# Exploring a minibinder for a PaaI family thioesterase

The target is a PaaI family thioesterase from a Solirubrobacterales bacterium.

Target sequence: MALVHHELCFGCGRTNLFGLLLELEASRPGGLTGRCFLKQDHQGPERGTAHDGVISAAVSDAMALACGPGAMARELHVELLGTAPVGTFLEIEAELAQGGEPSQPDAGELIQAVATASAEGRLVARARGVYGLPEPG

Starting binder sequence: MKVKIIIISRSGREVEAEFDIGKSLEEVLEEAKKWLEENYGDDPDYEEFENLLDAAIILAHHLRGDTEITEVRIRRR

Predicted structure:
């Protein structure tokens, strides 16, 4: 089952040629694993390395997908631990944070997710996000 | 639409600011660069803060249309 916000989403959209084309799948309840290819167009100010904003967007998109359809980011916290070369895969893990998964969340409740991004076996980013769920109609 | 941006350098020095991400990305980045230079231009970590601020603004601006994003924090270790 493909996990996608919509076709043109920068993170996971299948038809956004400038995007990350993030490929995520369920690894366990509340958890996602996958990767995206870091293109030359994703370079930052250091030649040959991905822009920090690209890394941050990848983990943000993954956390949103872990939270479920319609999750809206309220806060994003990213810790940059290293750099990732373009021309390689960024490997991403995301999952719901403990204590951020009530048994029956009410409308408007906030949930948390965490994610990591790795390149060539090295951890390059760790992230946490706070998300709101849409209210039922 | 204003977002609080918090960036932290490797040395643990912290910068906090707000920017209106309802403007175009180019406008917000230019405003942020002027603000940072004006307030932190002589800071030993200025170049690191410039890079982190760009990343935080790009991320926040990318999310602006479909979320109620209020805070982006990026720390370099």
């Amino acid at each position: 089952m493909a996990l996608v916000h919509h076709e043109l989403c920068f993170g996971c959209g299948r038809t956004n040629l400038f995007g990350l084309l993030l490929e995520l799948e369920a690894s366990r309840p509340g958890g996602l694993t996958g990767r995206c290819f870091l293109k030359q167009d994703h370079q930052g100010p250091e030649r040959g390395t991905a822009h920090d904003g690209v890394i941050s967007a990848a983990v943000s998109d993954a956390m949103a997908l872990a939270c479920g359809p319609g999750a809206m980011a309220r806060e994003l916290h990213v810790e940059l631990l290293g750099t990732a070369p373009v021309g390689t895969f960024l490997e991403i893990e995301a999952e719901l944070a403990q204590g951020g998964e009530p048994s029956q969340p009410d409308a408007g409740e906030l949930i948390q997710a965490v994610a990591t991004a790795s390149a060539e076996g090295r951890l390059v980013a760790r992230a946490r996000g706070v998300y709101g769920l849409p209210e039922p109609g | 639409m204003k977002v609080k941006i918090i960036i932290i350098s490797r040395s643990g020095r912290e910068v906090e600011a707000e920017f209106d991400i309802g403007k175009s990305l180019e406008e917000v980045l230019e405003e942020a660069k002027k603000w940072l230079e004006e307030n932190y231009g002589d800071d030993p970590d200025y170049e690191e803060f410039e890079n982190l601020l760009d990343a935080a603004i790009i991320l926040a601006h990318h999310l602006r249309g479909d979320t109620e994003i209020t805070e982006v924090r990026i720390r370099r270790r």

All structures and binding effects here come from computation, and none has been measured.

## Round 1: What does Asp20Leu do?

Asp20Leu is predicted to be neutral, so the starting design stays. Position 20 lies on the binder's second strand, where neither residue keeps a steady contact with the target. That probably explains why removing the charge matters so little.

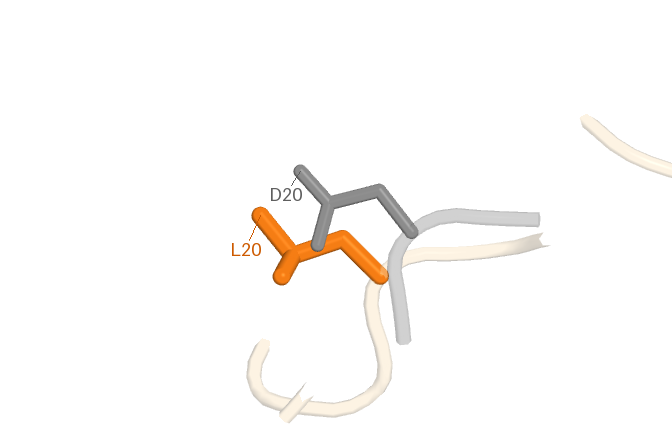
Asp20Leu, with the old side chain in gray and the new in orange; target residues, blue in close-ups, are too distant to appear. In every panel, a dashed line is a polar contact in that particular model; some don't hold up in repeat predictions, and the text doesn't count them.

## Round 2: How does Ala55Asn fare?

Ala55Asn ranks worse and is dropped. Ala55, on the binder's second helix, rests against target Asp52, and asparagine does the same. Its amide gains no hydrogen bond to the target, so it may shed water without compensation.

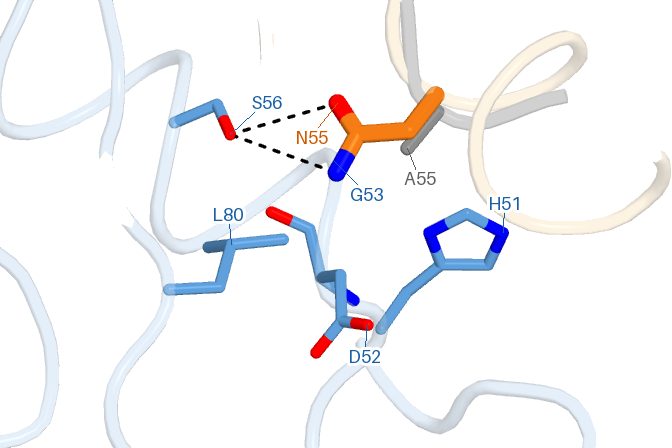
Ala55Asn beside target His51, Asp52, Gly53, Ser56 and Leu80.

## Round 3: What happens with Leu52Val?

Predicted affinity falls sharply, and leucine stays. On the second helix, binder Leu52 only grazes target Leu80, while valine grazes target Asp52. Such faint contacts do not explain the loss, though valine's lower preference for helices might contribute.

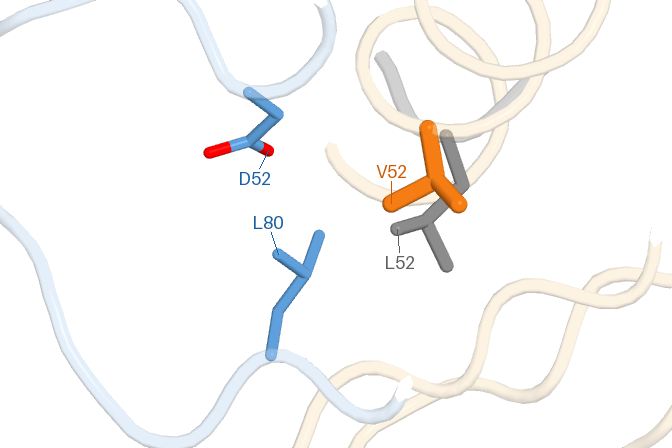
Leu52Val with target Asp52 and Leu80.

## Round 4: Where does Ala55Thr rank?

Ala55Thr ranks about level with the starting design and is not adopted. Like alanine, threonine sits against target Asp52. The site seems to accommodate this small hydroxyl-bearing side chain without gaining from it.

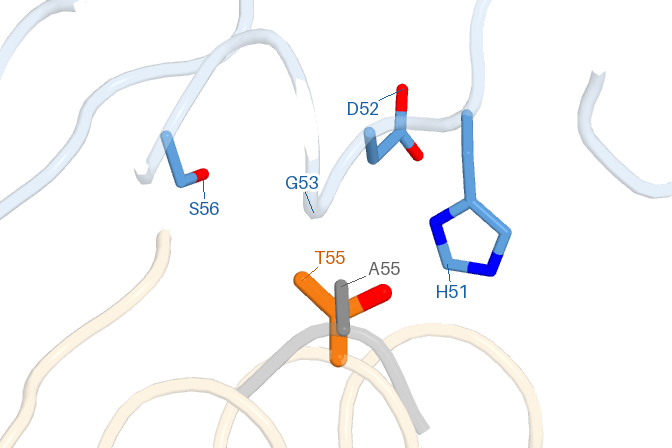
Ala55Thr near target His51, Asp52, Gly53 and Ser56.

## Round 5: What is the effect of Glu68Ala?

Predicted affinity is essentially unchanged, and glutamate is retained. Binder Glu68, in a loop, leans on target Arg74, whereas alanine only brushes target Met72, Ala73 and Arg74. Despite the opposite charges, the original contact appears to contribute little.

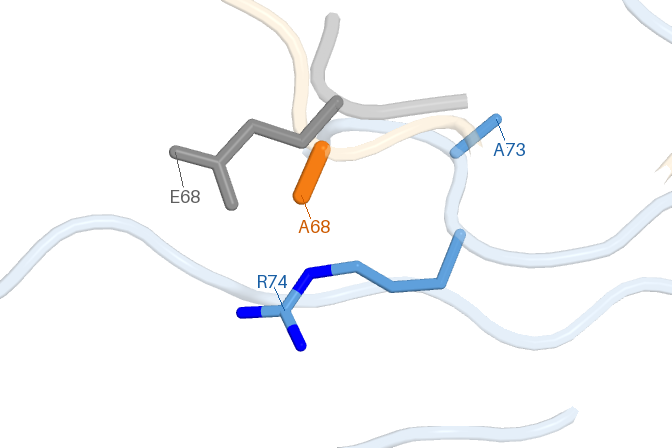
Glu68Ala alongside target Ala73 and Arg74.

## Round 6: How does Asp66Asn compare?

Asp66Asn ranks better and becomes the best design so far. In the same binder loop, aspartate hardly reaches target Met72. Asparagine settles against it and hydrogen-bonds to the backbone of target Ala73, although binder Leu59 loses contact with target Ala57.

A neutral amide can donate a hydrogen bond and is easier to place beside methionine than a charged carboxylate, which may account for the gain.

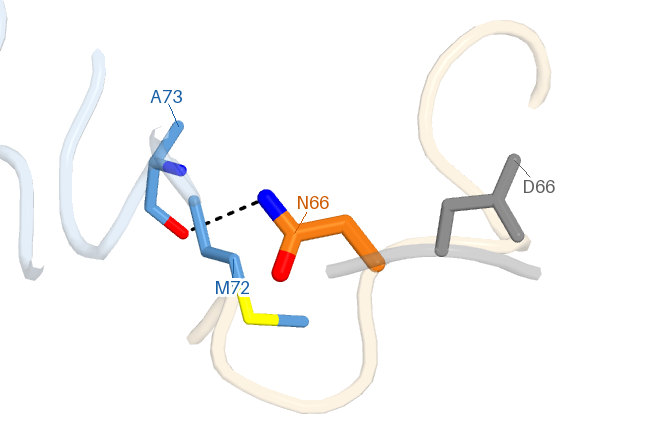
Asp66Asn with target Met72 and Ala73.

## Round 7: What follows from Val72Tyr?

Val72Tyr scores far below the best design so far, which now carries Asn66, and is discarded. On the binder's third strand, valine scarcely meets target Leu76, while tyrosine presses against it. Binder Leu59 also regains target Ala57. These added contacts leave the loss unexplained; perhaps the large ring disturbs the binder's own packing.

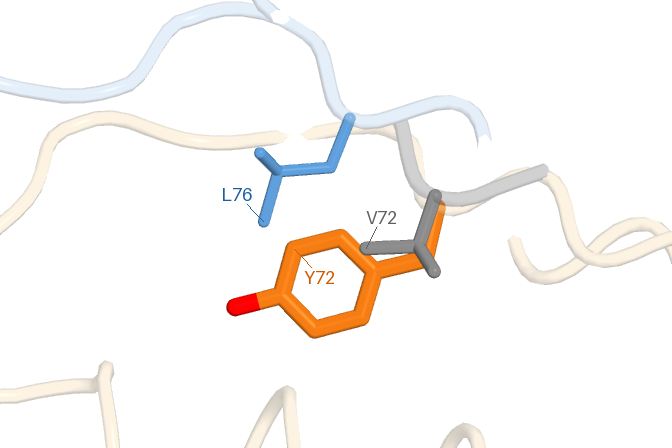
Val72Tyr next to target Leu76.

## Round 8: What does Arg75Lys change?

Arg75Lys is predicted to be deleterious, so arginine stays. This third-strand position pairs with a target strand through backbone hydrogen bonds to Val78 and Leu80. Lysine preserves both the pairing and the positive charge, so the contacts offer no clear cause.

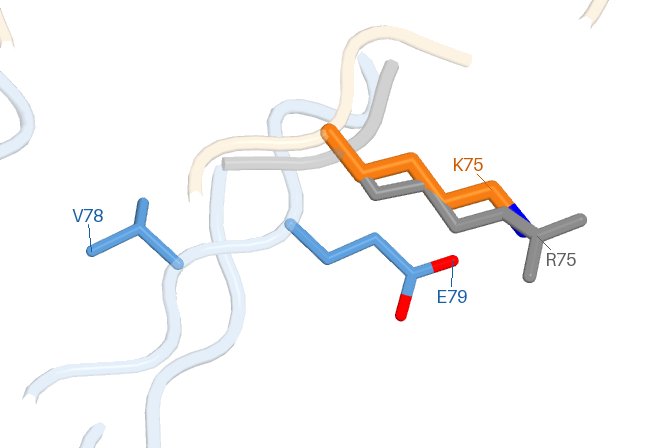
Arg75Lys beside target Val78 and Glu79.

## Round 9: How does Glu71Asp score?

Glu71Asp scores below the best design so far and is set aside. Glu71, on the binder's third strand, makes backbone hydrogen bonds with target Arg74 and Leu76 and also hydrogen-bonds to target His77.

Aspartate keeps the Leu76 bond but loses the others, and lies against target Glu75, a like charge that was already close. The shorter side chain probably sacrifices useful bonds without escaping repulsion, and contacts gained by binder Leu59 and Arg76 do not make up for it.

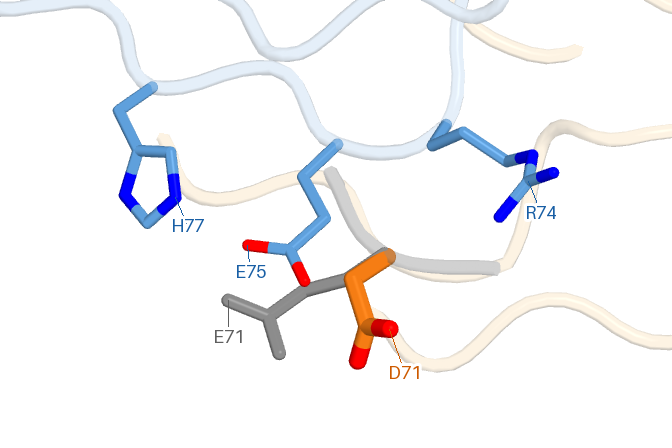
Glu71Asp with target Arg74, Glu75 and His77.

## Round 10: What happens with Ala55Lys?

Ala55Lys ranks far worse and is rejected. Alanine's contact with target Asp52 might suggest an opening for a salt bridge, but the lysine variant cannot be placed reliably on the target. Crowding by the long side chain is plausible, though there are no dependable contacts to confirm it.

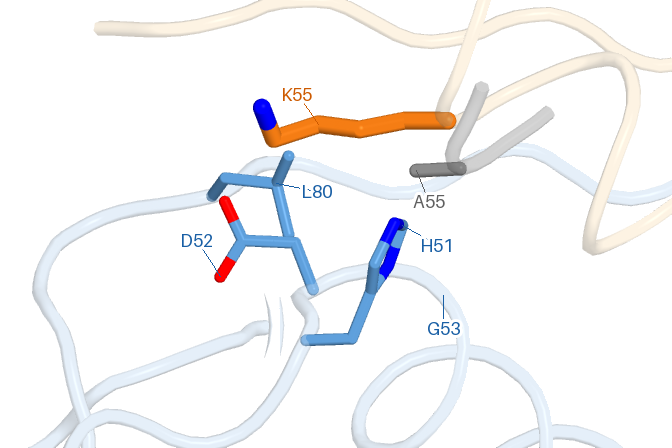
Ala55Lys with target His51, Asp52, Gly53 and Leu80.

## Round 11: How does Ala55Val fare?

Predicted affinity falls, so alanine remains. Valine keeps the contact with target Asp52 and adds target Gly53, but binder His62 loses target Phe10, possibly because the helix shifts. Since similarly sized threonine is tolerated in the starting design, bulk is unlikely to be the whole explanation.

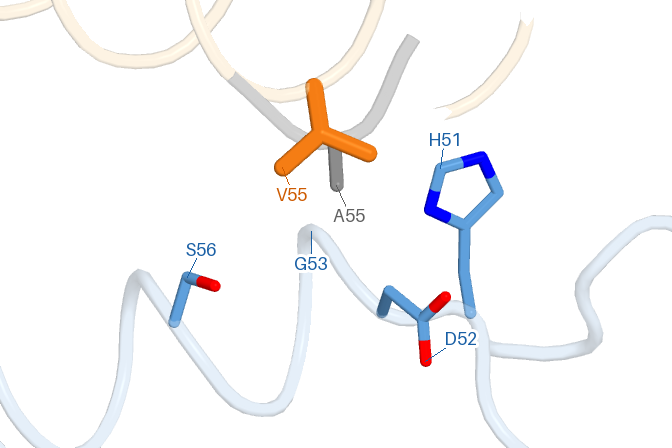
Ala55Val among target His51, Asp52, Gly53 and Ser56.

## Round 12: Where does Arg75Leu rank?

Arg75Leu ranks worse and is not kept. The backbone bonds to target Val78 and Leu80 persist, and leucine adds contact with target Glu79. A hydrophobic group may be a poor neighbor for that carboxylate, screening it from water.

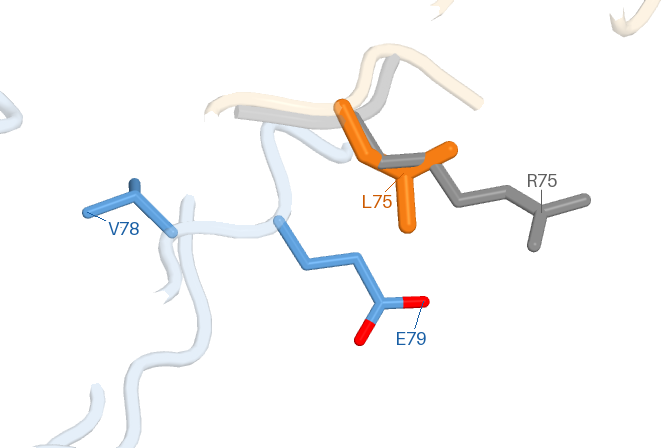
Arg75Leu near target Val78 and Glu79.

## Round 13: What about Arg75Tyr?

Arg75Tyr is predicted to be strongly deleterious and is dropped. Tyrosine preserves the backbone pairing and, like leucine, lies against target Glu79, while binder Arg76 gains contact with target Leu80. A bulkier group crowding the acidic residue could explain the larger penalty.

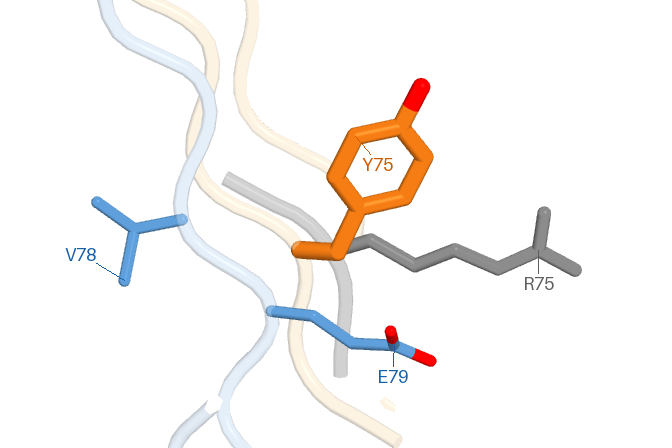
Arg75Tyr with target Val78 and Glu79.

## Round 14: What does Arg76Met do?

Predicted affinity falls with Arg76Met, and arginine stays. From the third strand, binder Arg76 forms a salt bridge with target Asp52. Uncharged methionine contacts target Leu80 instead. Meanwhile, binder His62 loses target Phe10, and binder Glu71 presses against the like-charged target Glu75. The missing salt bridge is the likeliest cause.

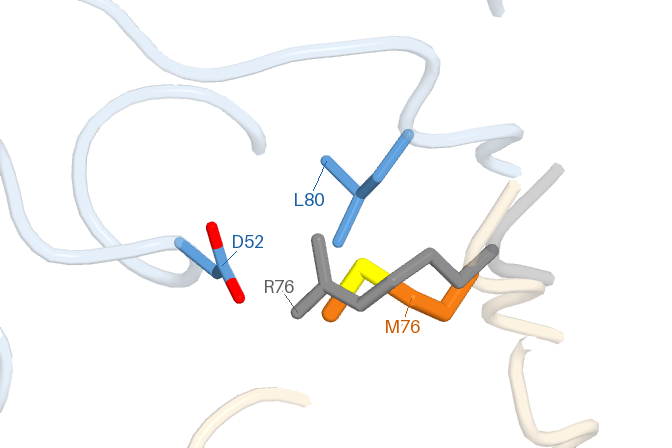
Arg76Met beside target Asp52 and Leu80.

## Round 15: How does Arg75Val compare?

Arg75Val scores about level with the best design so far, which remains unchanged. Valine retains the backbone bonds to target Val78 and Leu80 without leaning on target Glu79, and its branched shape suits strands. Positive charge therefore seems dispensable here, although the lysine result remains unexplained.

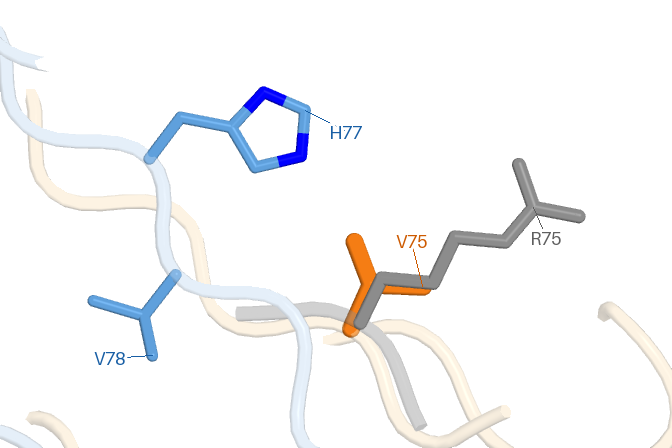
Arg75Val alongside target His77 and Val78.

## Round 16: What is the effect of Ala55Leu?

Ala55Leu ranks worse and is left out. Leucine still touches target Asp52, but binder His62 loses target Phe10, as it does with valine here, and binder Glu71 comes up against target Glu75. A larger hydrophobic side chain may alter how the helix sits.

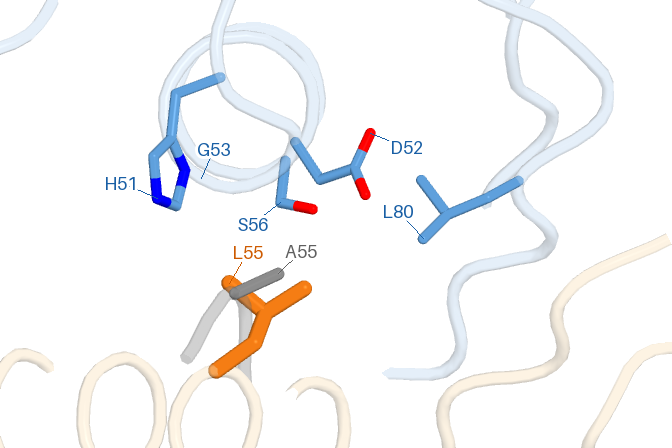
Ala55Leu near target His51, Asp52, Gly53, Ser56 and Leu80.

## Round 17: What does Ile58Phe change?

Predicted affinity rises, and Ile58Phe is carried forward. On the binder's second helix, isoleucine only skims target His51 and Gly53. Phenylalanine nestles against both and also reaches target Phe10 and Val54. Its broad aromatic ring probably fills space that isoleucine leaves open.

Elsewhere, binder Asp54 gains a hydrogen bond to target His51, binder Leu59 regains target Ala57, and binder Arg64 meets target His5.

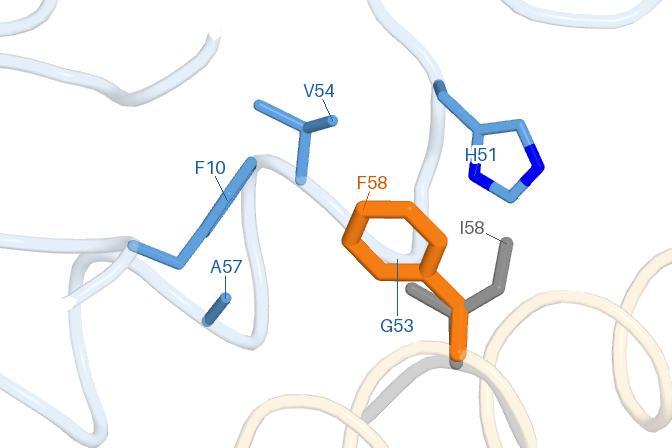
Ile58Phe with target Phe10, His51, Gly53, Val54 and Ala57.

## The resulting design

The overall best design is Ile58Phe + Asp66Asn. It ranks far better than the start, and its interface is predicted with confidence.

Final sequence: MKVKIIIISRSGREVEAEFDIGKSLEEVLEEAKKWLEENYGDDPDYEEFENLLDAAIFLAHHLRGNTEITEVRIRRR

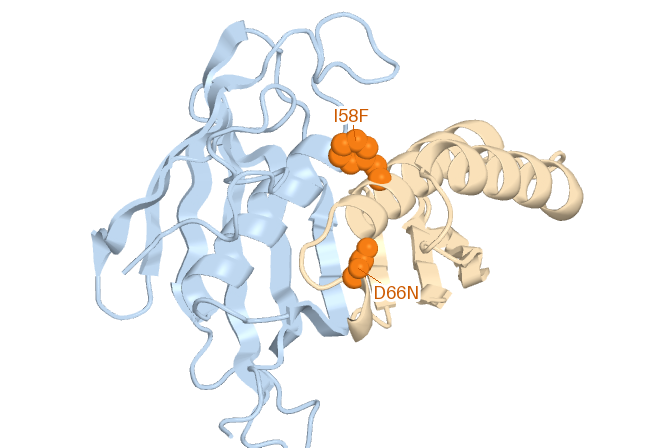
The final complex, with the target in pale blue, the binder in pale orange and the Ile58Phe + Asp66Asn side chains as orange spheres.

## What this target wants from a binder

The predictions favor a binder that pairs with the target's strand. Binder Ile69, Thr70, Glu71, Arg73, Arg75 and Arg77 form backbone hydrogen bonds along the target from Ala73 to Leu80. Side chains matter here too: glutamate at binder position 71 reaches target His77, and arginine at 76 forms a salt bridge with target Asp52. Binder position 75 accepts arginine or valine, while lysine, leucine and especially tyrosine rank worse.

On the binder's helix, the predictions favor phenylalanine at 58, covering the patch around target Phe10 and Val54, with binder Leu59 and His62 extending the contact. Position 55 is best left as alanine, with threonine tolerated; asparagine, valine, leucine and above all lysine are disfavored.

In the binder's loop, neutral asparagine at 66 is preferred to aspartate, although its contacts from round 6 are not evident in the final complex. Position 68 tolerates alanine in the starting design.

Finally, the predictions argue against treating lightly contacting residues as free to change. Binder Leu52 and Val72 hardly meet the target, yet the substitutions Leu52Val and Val72Tyr each sharply lower predicted affinity.